Designing a nanobody against a zinc ribbon protein

The target is a zinc ribbon domain-containing protein from Eubacteriales.

Target sequence: MFNRARLLRTADGNQISSGNRYSSKYLLSNLLVCGDCGGGFRRRTERGKIVWRCGTRMEKGKTECKNSPTLNDQYVRDMLGKVVCNGEYDENVVKVRVKRIDVYDKQLIICYAEKERYQICELE

Starting nanobody, numbered sequentially rather than by an antibody scheme: QVQLVESGGGSVQPGESLRLSCQASGRNANLHRTAWYRQAPGKQRELVARIFRDGRTTYGDSAWGRFTISRDNTRNTVYLQMTSLNVEDTAVYYCNGLAEPESGRGPYENYWGRGTQVTVSS

Backbone model:
Amino acid sequence: MFNRARLLRTADGNQISSGNRYSSKYLLSNLLVCGDCGGGFRRRTERGKIVWRCGTRMEKGKTECKNSPTLNDQYVRDMLGKVVCNGEYDENVVKVRVKRIDVYDKQLIICYAEKERYQICELE
Amino acid sequence: QVQLVESGGGSVQPGESLRLSCQASGRNANLHRTAWYRQAPGKQRELVARIFRDGRTTYGDSAWGRFTISRDNTRNTVYLQMTSLNVEDTAVYYCNGLAEPESGRGPYENYWGRGTQVTVSS
């Protein structure tokens, strides 16, 4: 019965295929990933602040994603500027150098495209 | 690309133990994270336990103190040891895994097994 296995995968709604669906107009949409649940982060504007929240947490609640933080957009860009771009945030440099950012409750792990290199950045 | 196959379910009496197994196979079977979830009739699916590639574990509220998740890297198998089972543990138990996408960029791919039934009845 092929339908049950495929249905379970489809019913989760969390299957994300990189590079094939929506070329996001926001680079961080393609980079930020919840390390616990595997879901992507969504950009939101909340009362003049731009934040990023785990899509799984937003759609399915704590039962599917218990410990994802809310990330301030400027904070993340400032950190990437310092760590990846030698000062100020440069989207082209980040796009080339960074393949994924794994997000945990108290840290980010920047995974670089080159030779499986990574860097741990503590939050707060 | 990754297949997850659960085994070890069955019917037991309250107080007994069971060990569930989840065997991963396929191109990227060294998962970032493997988890057990369960779903009882009429209830939402809930997390039971997680084990990460680095060995770190976390547990859902219903499993704390009674269940243990572990991994055998030589067999690509994750286990859920369940002790002190009661009727409320009756559910379908699902294995869930996060794997790196084929492109190497972006969010993890989320895989589910077909589930194994655990029934606890007197």

All structures and binding effects described here are computed predictions, and none has been measured.

1. Gly106Asn, in the nanobody's CDR3, ranks worse than the starting design, which is the baseline until a variant improves on it. Asparagine adds a polar side chain and restricts the backbone more than glycine does. Neither sequence docks reliably in the prediction, however, so no contact can account for the difference.

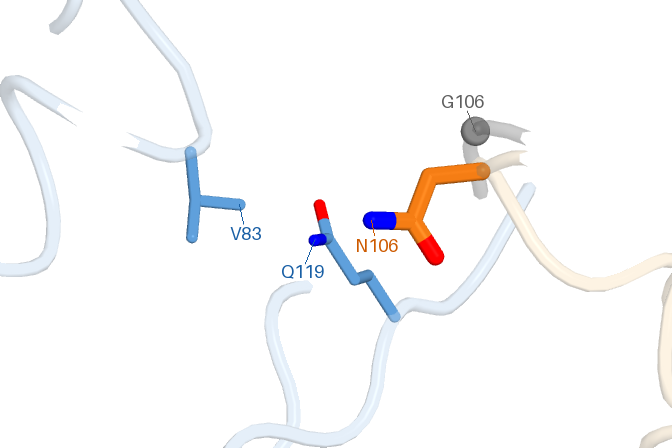
Gly106Asn with target Val83 and Gln119, showing the old side chain in gray, the new one in orange and target residues in blue. Only one of the repeated predictions is pictured each time, with dashes for its possible hydrogen bonds; the text goes by what most predictions agree on, which may be fewer bonds.

2. Tyr108Arg, also in CDR3, is predicted to weaken binding and is dropped. It trades an aromatic ring for a flexible, positively charged side chain. With the nanobody's placement uncertain both before and after, the structures offer no explanation.

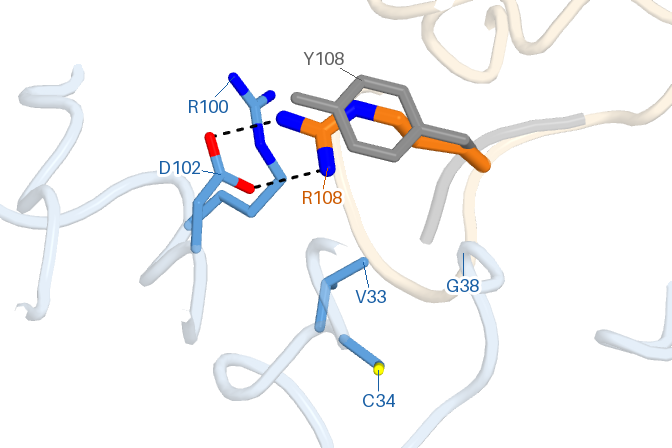
Tyr108Arg with target Val33, Arg100 and Asp102.

3. The pair Arg105Phe/Tyr111Arg comes out behind in the prediction. In effect, it moves a positive charge toward the end of CDR3 and an aromatic ring toward the middle. There is still no dependable binding mode, and the effects of the two mutations cannot be separated.

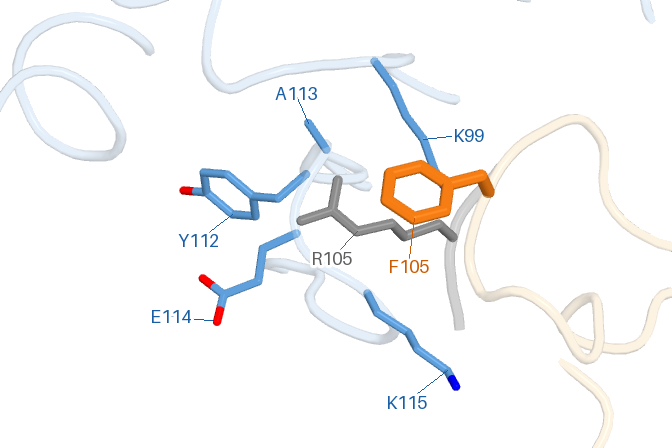
Arg105Phe with target Lys99, Tyr112 and Glu114.

4. Gly106Asp/Pro107Tyr is predicted to bind worse, leaving the starting design as the baseline. Glycine and proline often shape turns, so replacing both could alter how CDR3 bends. That remains conjecture, since the docking is again uncertain.

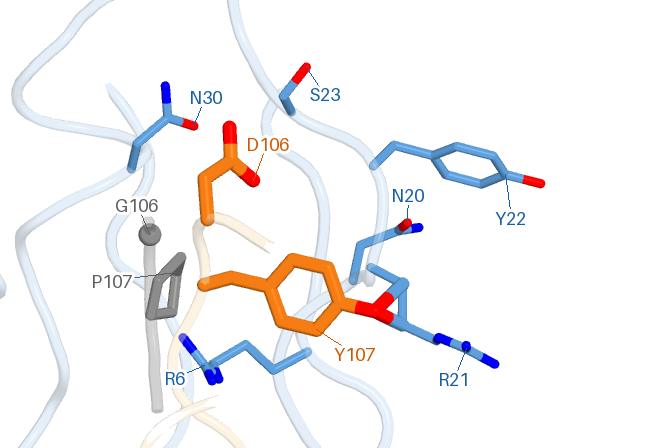
Gly106Asp/Pro107Tyr with target Arg6, Arg21, Tyr22 and Asn30.

5. Phe52His, in CDR2, is predicted to strengthen binding and becomes the baseline. The nanobody now takes up a well-defined position, with His52 hydrogen bonding to target Asp36, in a loop, and resting against target Tyr104, on a strand. Histidine keeps a flat ring for packing while adding nitrogens that can donate a hydrogen bond. This combination plausibly suits a site where an acid lies beside an aromatic residue.

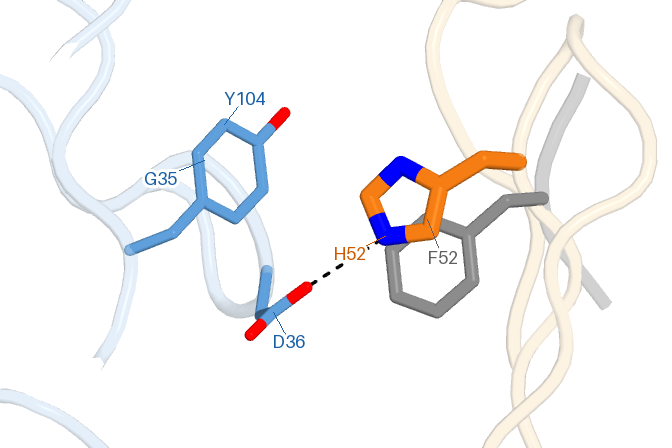
Phe52His with target Gly35, Asp36 and Tyr104.

6. With Arg56Glu in CDR2, the design ranks far worse than the His52 baseline. Arg56 only grazes target Tyr104, yet the variant loses its defined placement, so direct contact hardly explains the size of the effect. One possibility is that reversing the charge puts an acid too close to target Asp36.

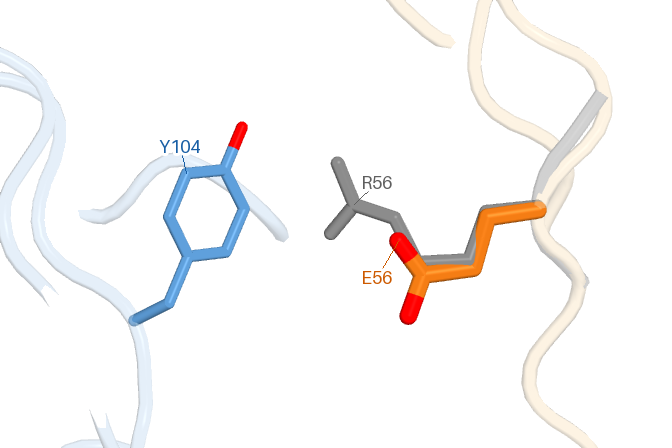
Arg56Glu with target Tyr104.

7. Arg50Leu, another CDR2 mutation, is predicted to destabilize the complex severely and is discarded. In the baseline, Arg50 lies against target Asp36 and forms a salt bridge with it. With leucine, no reliable arrangement emerges. A shorter, purely hydrocarbon side chain probably lacks both the reach and the polar tip that this part of the target favors.

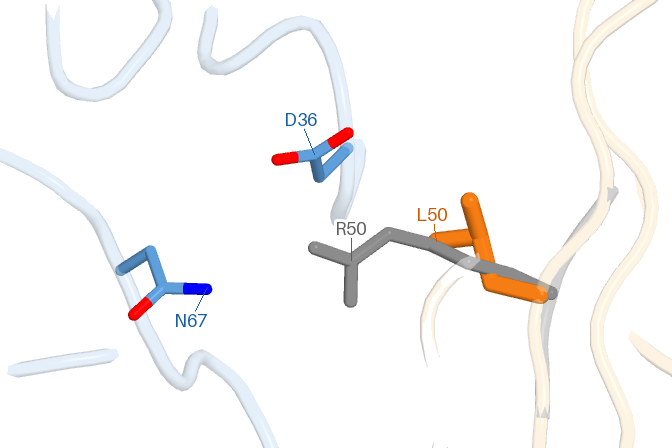
Arg50Leu with target Asp36 and Asn67.

8. Ala29Ser/Pro107Gly, spanning CDR1 and CDR3, comes out behind the baseline. Ala29 has no consistent partner on the target, whereas Pro107 sits against target Val33, and the variant no longer docks clearly. Glycine would remove that nonpolar contact and loosen the loop. This makes it the likelier cause, although neither mutation is tested alone.

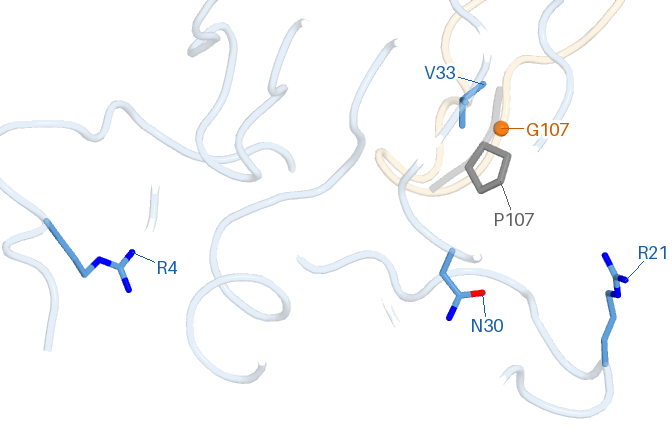
Pro107Gly with target Arg21, Asn30 and Val33.

9. Arg50Tyr, in CDR2, is predicted to bind far better and joins His52 in the baseline. The salt bridge to target Asp36 disappears, but Tyr50 lies against both Asp36 and Cys37 and hydrogen bonds to the backbone of target Glu64. Elsewhere, framework Gln44 gains hydrogen bonds to target Thr63 and the Lys60 backbone, and the nanobody's Arg56 gains one to target Tyr104. Taken with the leucine result, this suggests that position 50 needs reach and a hydrogen-bonding tip more than a charge, with a broad ring adding useful packing.

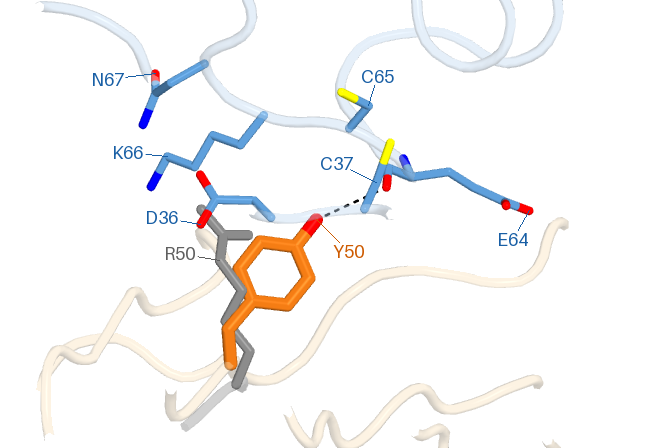
Arg50Tyr with target Asp36, Cys37 and Glu64.

10. Tyr108Arg, now tried on the Tyr50/His52 baseline, is predicted to weaken binding greatly. This time there are contacts to interpret: the CDR3 tyrosine nestles against target Val33, Arg100 and Asp102, all on strands, and hydrogen bonds to the charged pair. The arginine variant has no settled position. Although arginine might pair with Asp102, it lacks the aromatic ring and would bring positive charge next to target Arg100.

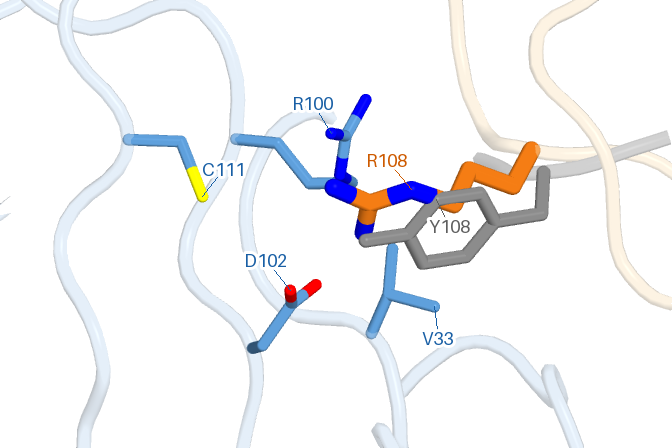
Tyr108Arg with target Val33, Arg100 and Asp102.

11. Pro101Thr, in CDR3, ranks much worse and is not kept. Pro101 makes only glancing contact with target Arg100, too little to explain why the docking becomes uncertain. Proline restricts the backbone, so its role may be to hold CDR3 in a shape that presents neighboring residues to the target.

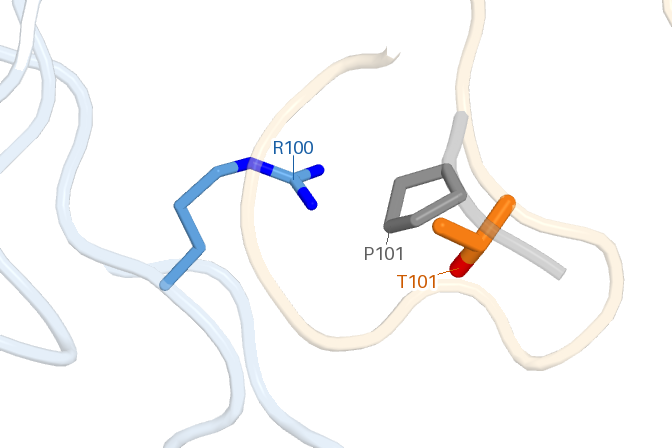
Pro101Thr with target Arg100.

12. The CDR3 pair Glu100Phe/Asn110Lys is predicted to bind worse, and the baseline stands. The nanobody's Glu100 forms a salt bridge with target Arg100, which phenylalanine merely brushes. Lys110 settles against target Gly38, whereas asparagine only skims target Cys37. The nanobody also shifts: its Arg45 backbone and Tyr50 gain hydrogen bonds to target Thr63 and Asp36, respectively, while its His32 loses one to the target Gly35 backbone and its Gln44 loses those to target Lys60 and Thr63. The missing salt bridge is a plausible cause, but this variant cannot apportion the effect.

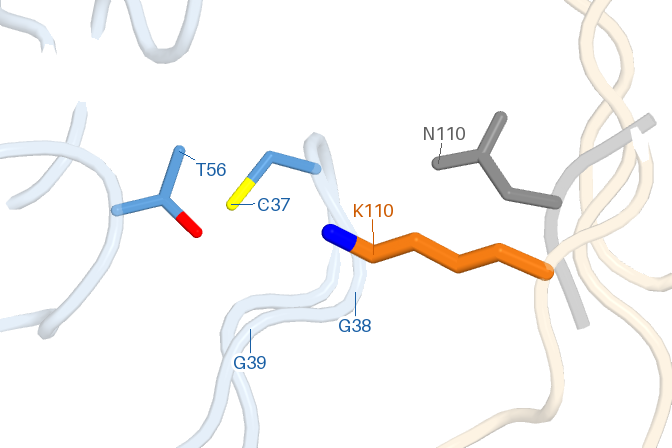
Asn110Lys with target Cys37, Gly38, Gly39 and Thr56.

13. Tyr108Asn falls far behind the baseline in the prediction. Asparagine can form hydrogen bonds, but it is probably too short to cover target Val33 while reaching Arg100 and Asp102, and the complex loses its defined geometry. With both a long charged replacement and a small neutral one faring poorly, this site appears to favor tyrosine's combination of ring and hydroxyl.

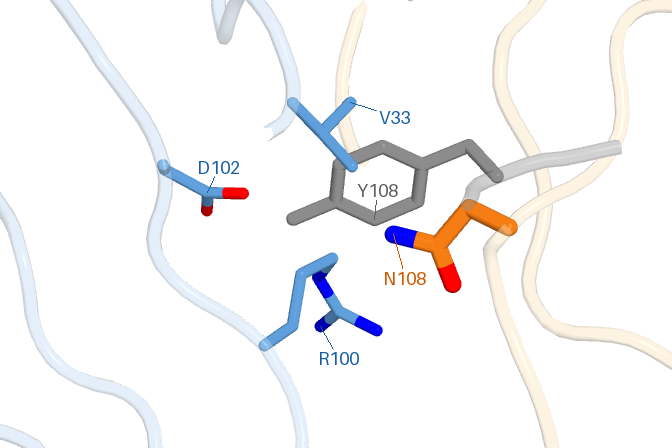
Tyr108Asn with target Val33, Arg100 and Asp102.

14. For Tyr59Val/Arg105Ser, in CDR2 and CDR3, the prediction is a large loss of binding. In the baseline, the Tyr59 backbone hydrogen bonds to target Lys66, while Arg105 lies along target Lys99 and hydrogen bonds to the backbone of target Lys95 and Val98. The variant cannot be placed reliably. Valine could in principle keep a backbone bond, whereas serine cannot match arginine's reach. That points toward position 105 without isolating it.

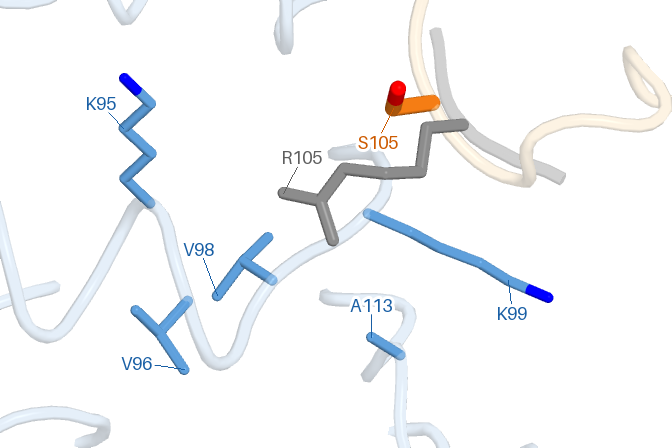
Arg105Ser with target Lys95, Val98 and Lys99.

15. Glu100Phe on its own is predicted to destabilize the complex strongly and is set aside. It removes the CDR3 acid that pairs with target Arg100, and no clear binding mode remains, which supports the importance of that salt bridge. The same mutation costs less in variant 12, suggesting that Lys110 partly compensates there.

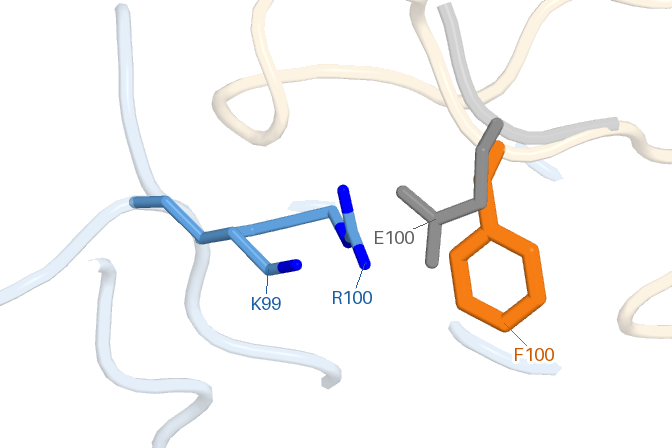
Glu100Phe with target Lys99 and Arg100.

16. Thr58Asp/Asn110Lys, in CDR2 and CDR3, comes out ahead in the prediction, and both mutations enter the baseline. Thr58 has only faint contact with target Lys66 and Asn67. Asp58 packs against that lysine, forms a salt bridge with it and hydrogen bonds to the asparagine, as befits an acid facing a basic, polar loop. Lys110 again rests on target Gly38. Meanwhile, the nanobody's Tyr50 switches its hydrogen bond from the target Glu64 backbone to Asp36, and its His52 stops packing on Asp36. A close approach of like charges, framework Arg45 and target Lys60, also disappears. Either mutation, or both, may supply the gain.

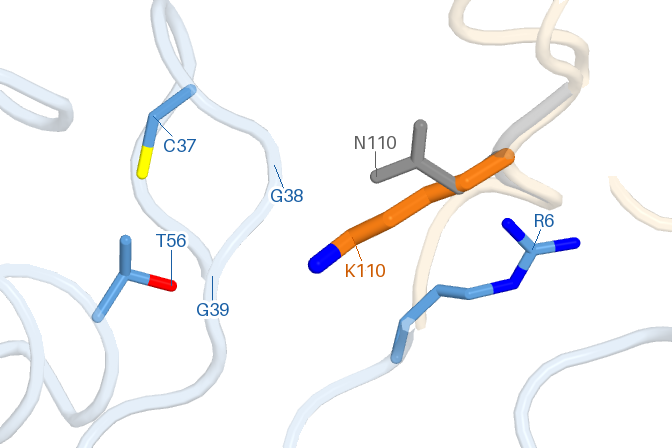
Asn110Lys with target Cys37, Gly38, Gly39 and Thr56.

17. Arg33Lys, in CDR1, ranks far worse than this new baseline. Arg33 hydrogen bonds to the backbone of target Asp36, and with lysine the nanobody's placement becomes unreliable. Since the charge is unchanged, the contact probably depends on the length and flat, hydrogen-donating shape of arginine's guanidinium group.

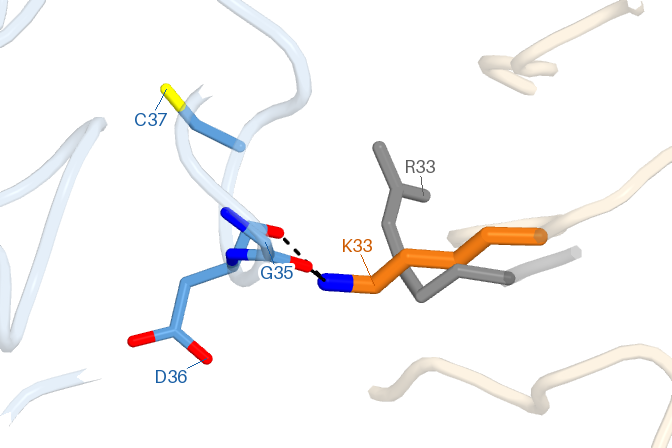
Arg33Lys with target Gly35, Asp36 and Cys37.

18. Leu98Arg, at the base of CDR3, is predicted to weaken binding sharply and is not retained. Leu98 sits against target Gly38, where the absence of a side chain lets a nonpolar group approach the backbone closely. The arginine variant finds no definite fit, perhaps because a long, charged side chain is hard to bury in so tight a space.

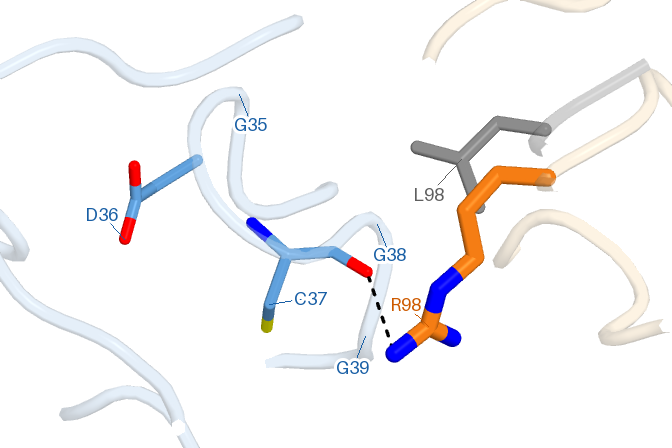
Leu98Arg with target Gly35, Asp36, Cys37, Gly38 and Gly39.

The best design overall is variant 16, carrying Arg50Tyr/Phe52His/Thr58Asp/Asn110Lys. It is predicted to bind far better than the starting nanobody, and its interface is modelled with confidence.

Final sequence: QVQLVESGGGSVQPGESLRLSCQASGRNANLHRTAWYRQAPGKQRELVAYIHRDGRTDYGDSAWGRFTISRDNTRNTVYLQMTSLNVEDTAVYYCNGLAEPESGRGPYEKYWGRGTQVTVSS

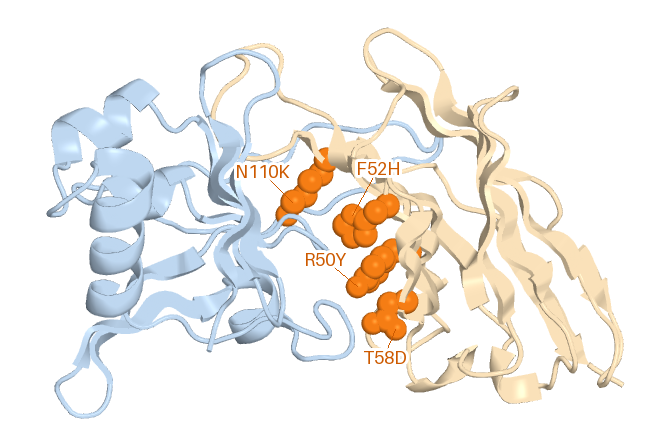
The final complex, with the target in pale blue, the nanobody in pale orange and side chains that differ from the start as orange spheres.

The predictions favor a binder that surrounds the target's Gly35 to Gly38 loop with hydrogen-bond donors and close packing. On the nanobody, this means polar rings at Tyr50 and His52, both bonding to target Asp36, with Arg56 supplying a salt bridge and Arg33 reaching the loop's backbone. His52 and Arg56 also lie against target Tyr104, while Leu98 and Lys110 cover target Gly38.

Along the target's strands, the preferred CDR3 has Tyr108 spanning target Val33, Arg100 and Asp102, an acid at position 100 to meet target Arg100, and the long Arg105 reaching the target backbone at Lys95 and Val98. At the target's Lys60 to Asn67 stretch, the nanobody's Asp58 complements Lys66 and Asn67, supported by framework contacts that include a salt bridge from Arg45 to target Glu64. The evidence for Asp58, Arg105 and Lys110 comes only from paired mutations.

The predictions argue against leucine at nanobody position 50, an acid at 56, a positive charge at 98, and the loss of either the acid at 100 or the tyrosine at 108. They also favor keeping the CDR3 prolines, especially Pro101 despite its minimal contact, and keeping arginine at 33, where even lysine is a poor substitute.